The target was a J domain-containing protein from unclassified Spirochaetota.

Target sequence: MINYIRILKPDDSATPEEIKQRYRELVKQNHPDIFPEDQRREQNLILMEINEAYLILHEHKDEVTEPPVQTVDENKLFPVIHKDPAYVYYKSGTDHLNQGNYIFNWSRYTPKNKKYHFDVRKGSLLRTASEALEHYTLAYKAYMKVCSSYPGSIWAADSLEKLNLIEKLNERYSEIIERLT

Starting minibinder: HSNRKITAEELLDLAIAADASVEVDEENQEILDQLFDMGIYPVEEAEGKTILVTKDSTVDDIKKQIEKLNQ

In silico complex, binder last:
């Protein structure tokens, strides 16, 4: 899942006007009307996530009174809205990072009889570490593409942060593989 | 020393050598945190030989279990 709150407000220095500008850009890039009919349901769900993220950040409304935009109408929507190629790579990177991190999702496991089970046998650990590294390698390539080819994109700052995170994850799983071989 | 609490690294080495899965009591947060830091996460259910790790498990306790599992 993409963290739209982080995309709209990458750090504490982001001003309300910068957040609003990023929100409008996200709405333009993800508006269902610019997608093929068979993708519009998915894009509506994405737009709802973007709107919710903006509402959370907009809890201090002293300077901004506009409601979240569900339709980016008229004004220049159709001619200027294109599928953002940086977002294609960013989403691919995020999807792979999430698949690799699925192995680490401790909170999805409820202990049975007050115990946690670990399959630490050599074959299972090698398969787990290799699968995680596979996804992290693909995520790294995708985020690197954002940073190198689209440095001015709204996705670039988070992509750079994710590259640093993935380097640490790769070290962790490479150490596991080295121990077992 | 053999009566000291086992660490996650020692547990992993012993479990690998014994070809055994591990069950860790939720009250042993130290082992659970160490396994998390090593990138080792739980599964829904483990199969085969199983080592039981309680709150106060020592290296000697685990070695005795492994000996028993190999009988």
């Amino acid at each position: 899942m993409i963290n739209y709150i982080r995309i709209l407000k990458p750090d504490d220095s982001a001003t309300p006007e910068e957040i609003k500008q990023r929100y409008r850009e996200l709405v333009k890039q993800n508006h269902p009307d610019i997608f093929p009919e068979d993708q519009r349901r998915e894009q509506n769900l994405i737009l709802m996530e973007i709107n919710e993220a903006y509402l959370i950040l907009h809890e201090h409304k002293d300077e901004v009174t506009e409601p979240p935009v569900q339709t980016v109408d008229e004004n220049k929507l159709f001619p200027v809205i294109h599928k953002d190629p940086a977002y294609v790579y960013y989403k691919s990177g995020t999807d792979h990072l999430n698949q690799g991190n699925y192995i680490f999702n401790w909170s999805r496991y409820t202990p049975k009889n007050k115990k946690y089970h670990f399959d630490v046998r050599k074959g299972s650990l090698l398969r787990t570490a290799s699968e995680a590294l596979e996804h992290y390698t693909l995520a790294y390539k995708a985020y690197m593409k954002v940073c190198s080819s689209y440095p001015g994109s709204i996705w670039a700052a988070d992509s750079l942060e994710k590259l640093n995170l993935i380097e640490k994850l790769n070290e962790r799983y490479s150490e596991i593989i080295e121990r077992l071989t | 020393h053999s009566n000291r609490k086992i660490t996650a690294e020692e547990l992993l080495d012993l479990a690998i050598a014994a070809d055994a899965s591990v069950e860790v009591d939720e009250e042993n947060q130290e082992i659970l945190d160490q396994l998390f830091d090593m990138g080792i996460y739980p599964v829904e259910e483990a199969e085969g030989k199983t080592i039981l790790v309680t709150k106060d498990s020592t290296v000697d306790d685990i070695k005795k279990q492994i000996e028993k599992l190999n009988q």

Every structure and binding outcome described here was predicted by computation rather than measured.

## Variant 1: V22Q and V24L

Together, V22Q and V24L were predicted to diminish binding sharply. In the parent sequence, the backbones of Val22 and Val24, on the binder's first strand, hydrogen-bonded to those of target Phe118 and Tyr116, and Val24 also rested against Phe118. The variant had no reliable pose. Valine favors strands, so replacing both may have weakened this pairing.

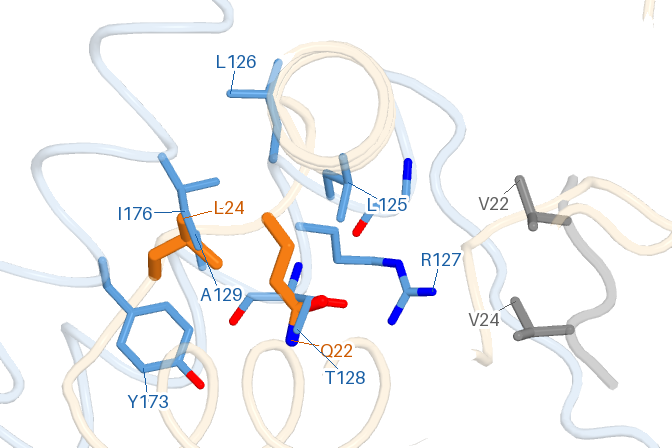
V22Q and V24L laid onto the parent's pose, with target Leu125, Tyr173 and Ile176; old side chains are gray, new ones orange and target residues blue. These views use one predicted model apiece and draw its polar contacts as dashes; the text counts only contacts that most of the models share.

## Variant 2: V24A and L32E

Combining V24A with L32E was expected to reduce affinity greatly, and no dependable complex emerged. Leu32, in the binder's second helix, had nestled against target Trp106, Tyr116 and Phe118. Glutamate would bring charge into that aromatic patch, while alanine at 24 would cover less of Phe118.

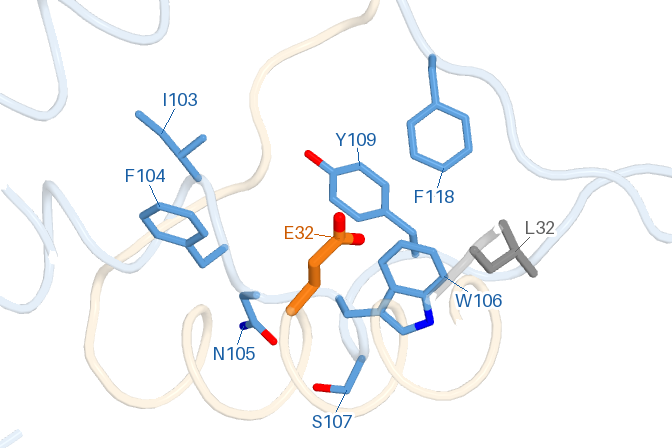
L32E superimposed on the parent's pose, with target Trp106, Tyr109 and Phe118.

## Variant 3: L12H and E26Y

The swaps L12H and E26Y were predicted to be very harmful. Leu12, in the binder's first helix, had touched target Val120. Binder Glu26, in a loop, had lain against target Lys114 and Tyr116, with a backbone hydrogen bond to Lys114. Histidine's polarity or tyrosine's bulk could have been responsible, but the pose was too uncertain to tell.

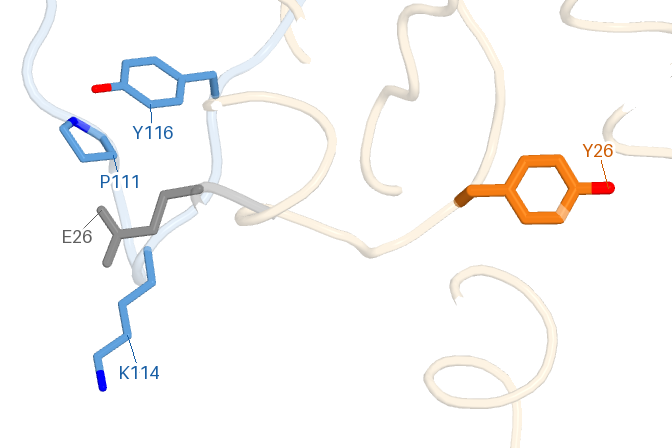
E26Y laid onto the parent's pose beside target Pro111, Lys114 and Tyr116.

## Variant 4: V22I and A46P

V22I with A46P was predicted to be harmless, though no improvement. The binder's larger Ile22 kept the backbone bond to target Phe118 and reached Val120. Its loop residue Pro46 leaned on target His117, which alanine had only grazed. Despite these added contacts, the parent sequence stayed unchanged.

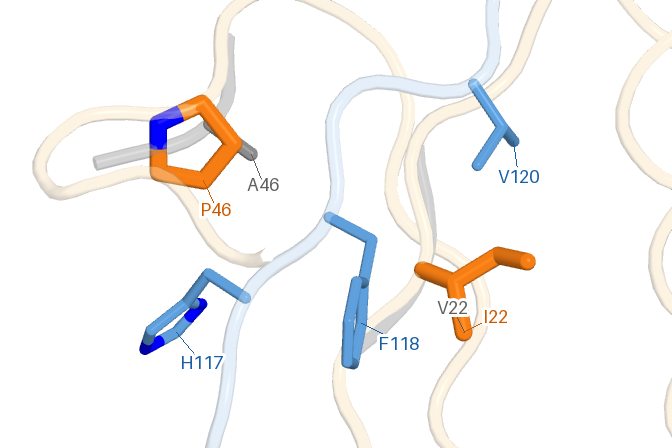
V22I and A46P with target His117, Phe118 and Val120.

## Variant 5: D19W and D37P

A steep drop in affinity was expected from D19W plus D37P, which left no credible pose. Binder Asp19 and Asp37 had only brushed target Arg121 and Arg172, respectively. Proline may have distorted the binder's second helix, or losing acidic groups near arginines may have mattered.

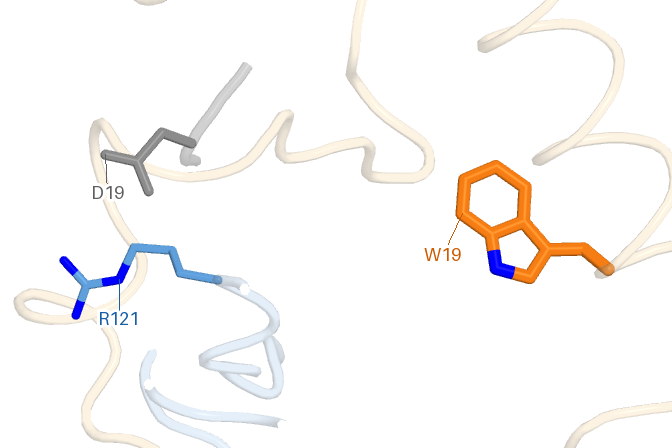
D19W superimposed on the parent's pose near target Arg121.

## Variant 6: L35F and Y41H

L35F and Y41H were predicted to boost binding. In the binder's second helix, Leu35 had touched target Phe118, whereas the broader Phe35 also reached Trp106. In the following loop, Tyr41 had lain against target Ile103, Phe104 and Trp106; His41 retained Phe104 and hydrogen-bonded to Tyr109. Aromatic packing, the new bond or both may have helped. Both swaps entered the parent sequence.

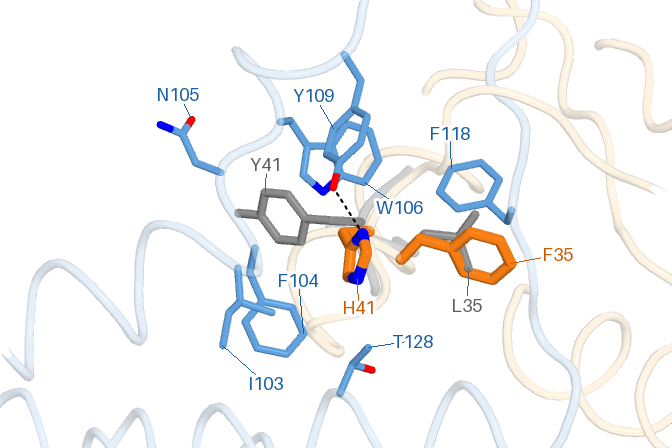
L35F and Y41H among target Ile103, Phe104, Trp106, Tyr109 and Phe118.

## Variant 7: L32D and E44S

Pairing L32D with E44S was predicted to diminish binding severely, and the variant could not be placed reliably. The binder's loop residue Glu44 had been only marginally in contact with the target. Aspartate at 32 was the likelier problem, since it again put charge where leucine had met the target's aromatic patch.

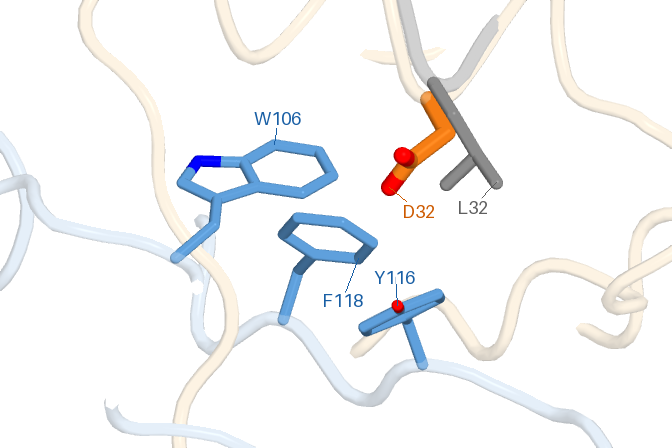
L32D laid onto the parent's pose with target Trp106, Tyr116 and Phe118.

## Variant 8: L32I and E44D

L32I alongside E44D was expected to reduce affinity. Binder Ile32 still touched target Tyr116 and Phe118 but lost Trp106, as did binder Phe35 and Phe36. Asp44 remained peripheral, and gains elsewhere did not compensate. Isoleucine branches closer to the backbone than leucine, suggesting that shape mattered here as well as hydrophobicity.

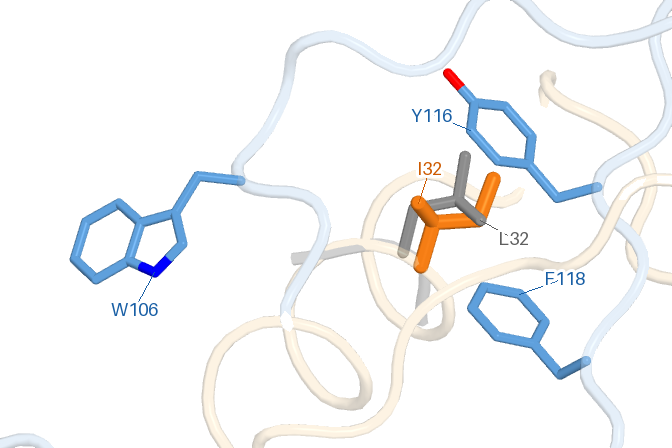
L32I against target Trp106, Tyr116 and Phe118.

## Variant 9: V22I and I51V

With V22I and I51V, the binder was expected to gain affinity. Ile22 again added packing against target Val120. Position 51, on the binder's second strand, had no consistent target contact before or after. Elsewhere, binder Ile16, Asp19 and Ile40 gained contacts with target Leu180, Arg121 and Ile176, respectively. Because V22I had brought no benefit alongside A46P, its effect may have depended on the surrounding sequence. Both swaps were carried forward.

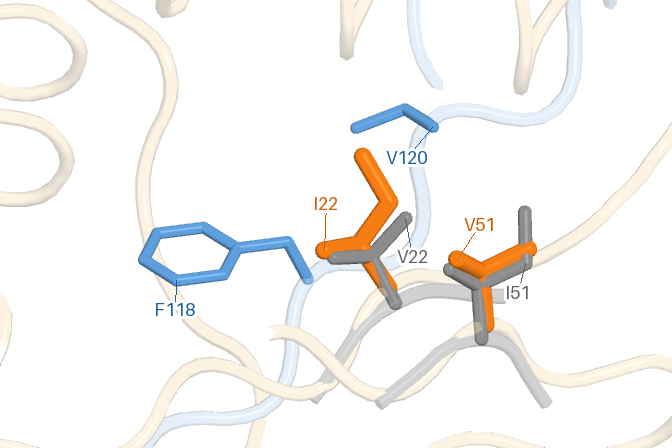
V22I and I51V, shown with target Phe118 and Val120.

## Variant 10: F36I and L52D

F36I and L52D were predicted to be strongly harmful, and the binder adopted a different pose. Its helical Phe36 had packed against target Trp106, but Ile36 met Ile176 instead. On the binder's second strand, Asp52 lost leucine's contact with target Lys115. Either lost contact might have helped hold the earlier orientation.

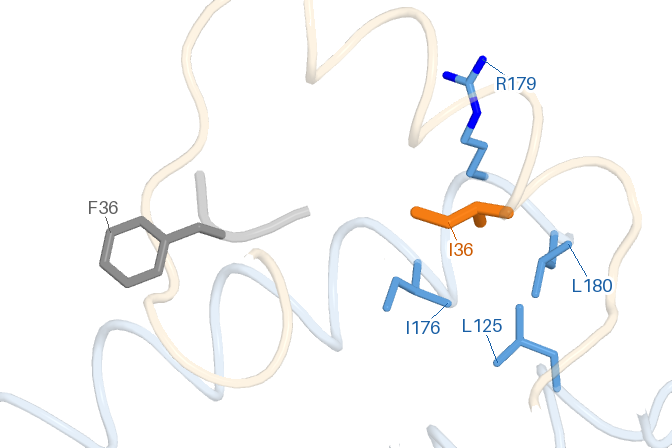
F36I with the old binder laid onto the new pose, near target Leu125, Ile176, Arg179 and Leu180.

## Variant 11: E23H and V43L

Introducing E23H and V43L was predicted to diminish binding greatly. On the binder's first strand, His23 touched target His117 but lacked glutamate's hydrogen bond to it. In the loop, Leu43 kept its backbone pairing with His117 but lost valine's packing against His117, Phe118 and Asp119. The bond from binder His41 to target Tyr109 also disappeared, suggesting a less snug loop.

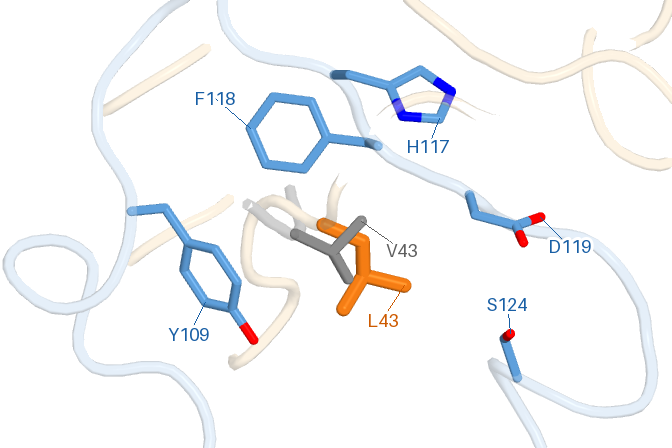
V43L beside target Tyr109, His117, Phe118 and Asp119.

## Variant 12: A20L and F35M

The combination of A20L and F35M was predicted to be harmful. The binder's loop residue Leu20, like alanine, only skimmed target Val120 and Arg121. Met35 touched the same Trp106 and Phe118 as phenylalanine had, so the contacts did not explain the decline. A rigid ring may suit those target aromatics better than a flexible chain.

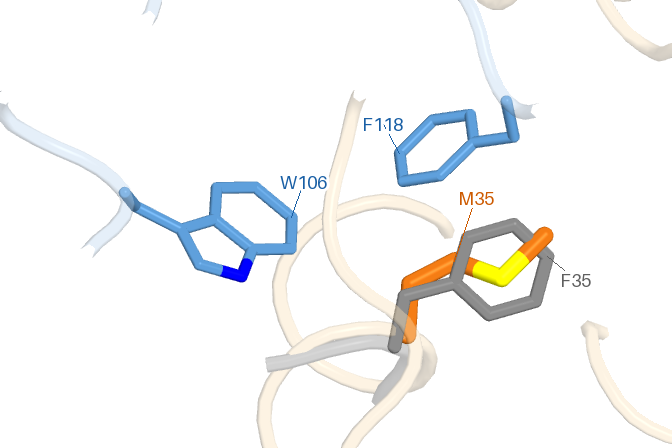
F35M with target Trp106 and Phe118.

## Variant 13: S21T and E26V

S21T together with E26V was expected to enhance affinity. On the binder's first strand, Thr21 packed against target Asp119 and Arg121, which serine had scarcely reached. Val26 preserved glutamate's contacts and added target Pro111. Binder Glu9 also gained a salt bridge to target Arg179. Both new residues were compact and beta-branched, plausibly steadying the strand while adding packing. Both joined the parent sequence.

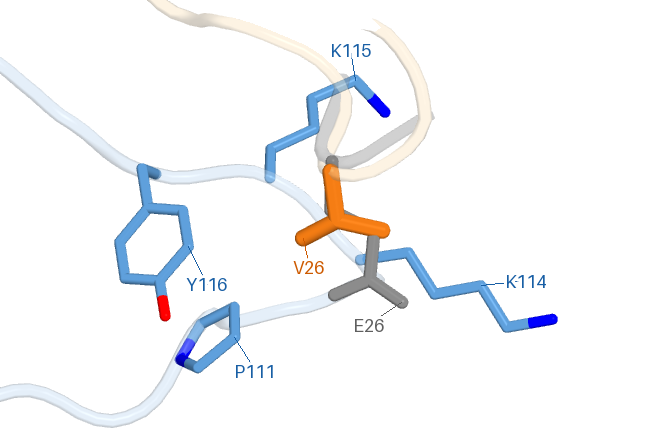
E26V among target Pro111, Lys114, Lys115 and Tyr116.

## Variant 14: I16R and M38L

Lower affinity was expected with I16R and M38L. Ile16, in the binder's first helix, had packed against target Leu125 and Leu180. Arg16 instead hydrogen-bonded to the backbone of target Val120 and approached the like-charged Lys122. The salt bridges from binder Glu9 and Asp13 to target Arg179 vanished. With position 38 still peripheral, arginine seemed the likelier cause.

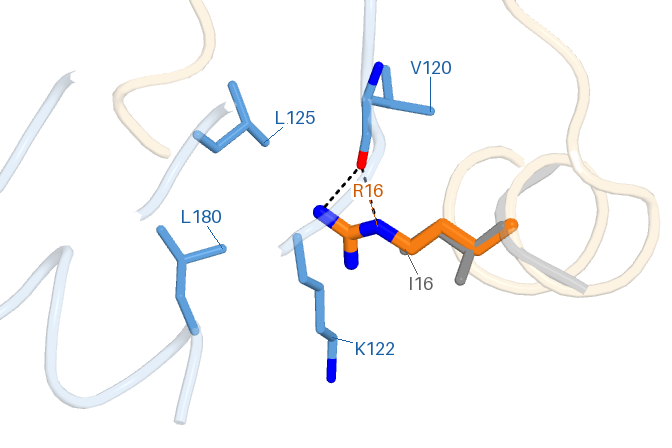
I16R with the old binder laid onto the new pose, near target Val120, Lys122, Leu125 and Leu180.

## Variant 15: E23D and A46V

E23D plus A46V was predicted to diminish binding. The binder's shorter Asp23 still hydrogen-bonded to target His117 but no longer packed against it, and Val46 traded alanine's packing there for a backbone bond. Binder His41 and Glu47 lost their bonds to target Tyr109 and Arg121, respectively, perhaps reflecting a shifted loop.

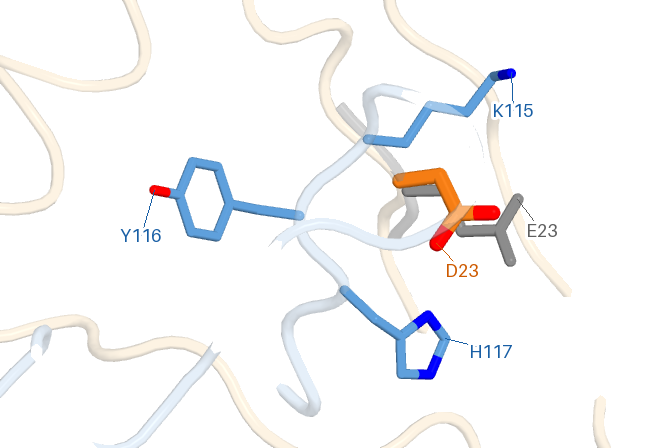
E23D beside target Lys115, Tyr116 and His117.

## Variant 16: P42A and L52T

P42A and L52T were predicted to be highly harmful. The binder's loop residue Pro42 had fitted among target Trp106, Tyr109, Tyr116 and Phe118. Alanine lost Trp106, Tyr116 and a backbone bond to Tyr109, and binder His41 also let go of Tyr109. Thr52 barely reached target Lys115. Proline's ring probably both filled the aromatic patch and stiffened the loop.

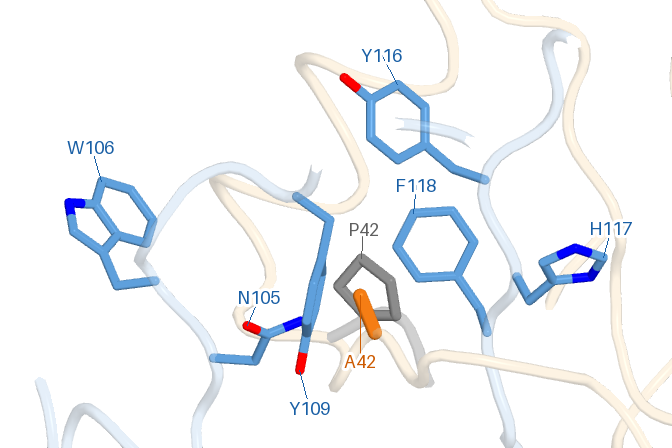
P42A among target Trp106, Tyr109, Tyr116 and Phe118.

## What the predictions favored

Variant 13 was the best overall, carrying S21T, V22I, E26V, L35F, Y41H and I51V. It had a confidently modelled interface and was predicted to bind far better than the starting design.

Final sequence: HSNRKITAEELLDLAIAADATIEVDVENQEILDQFFDMGIHPVEEAEGKTVLVTKDSTVDDIKKQIEKLNQ

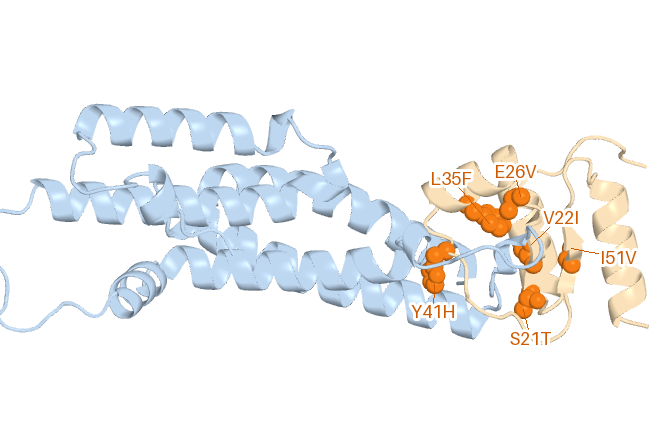
The final complex, with the target pale blue, the binder pale orange and side chains that differ from the start as orange spheres.

Swaps came in pairs, so individual preferences remained inferences. The predictions favored backbone pairing with target Lys114 and Tyr116 to Phe118, supported by beta-branched binder residues at 21, 22, 24, 26 and 43, with Glu23 reaching target His117. The target's aromatic patch of Trp106, Tyr109, Tyr116 and Phe118 was best matched by binder Leu32, Phe35, Phe36 and Pro42, with His41 providing a hydrogen bond. Around the edges, the predictions favored hydrophobic binder residues at 12, 16 and 52, and acidic ones at 9 and 13 facing target Arg179.

They argued against charge at binder positions 16 and 32, proline in the second helix, smaller replacements for Phe36 or Pro42, and even conservative swaps that gave up packing at 23, 32 or 43.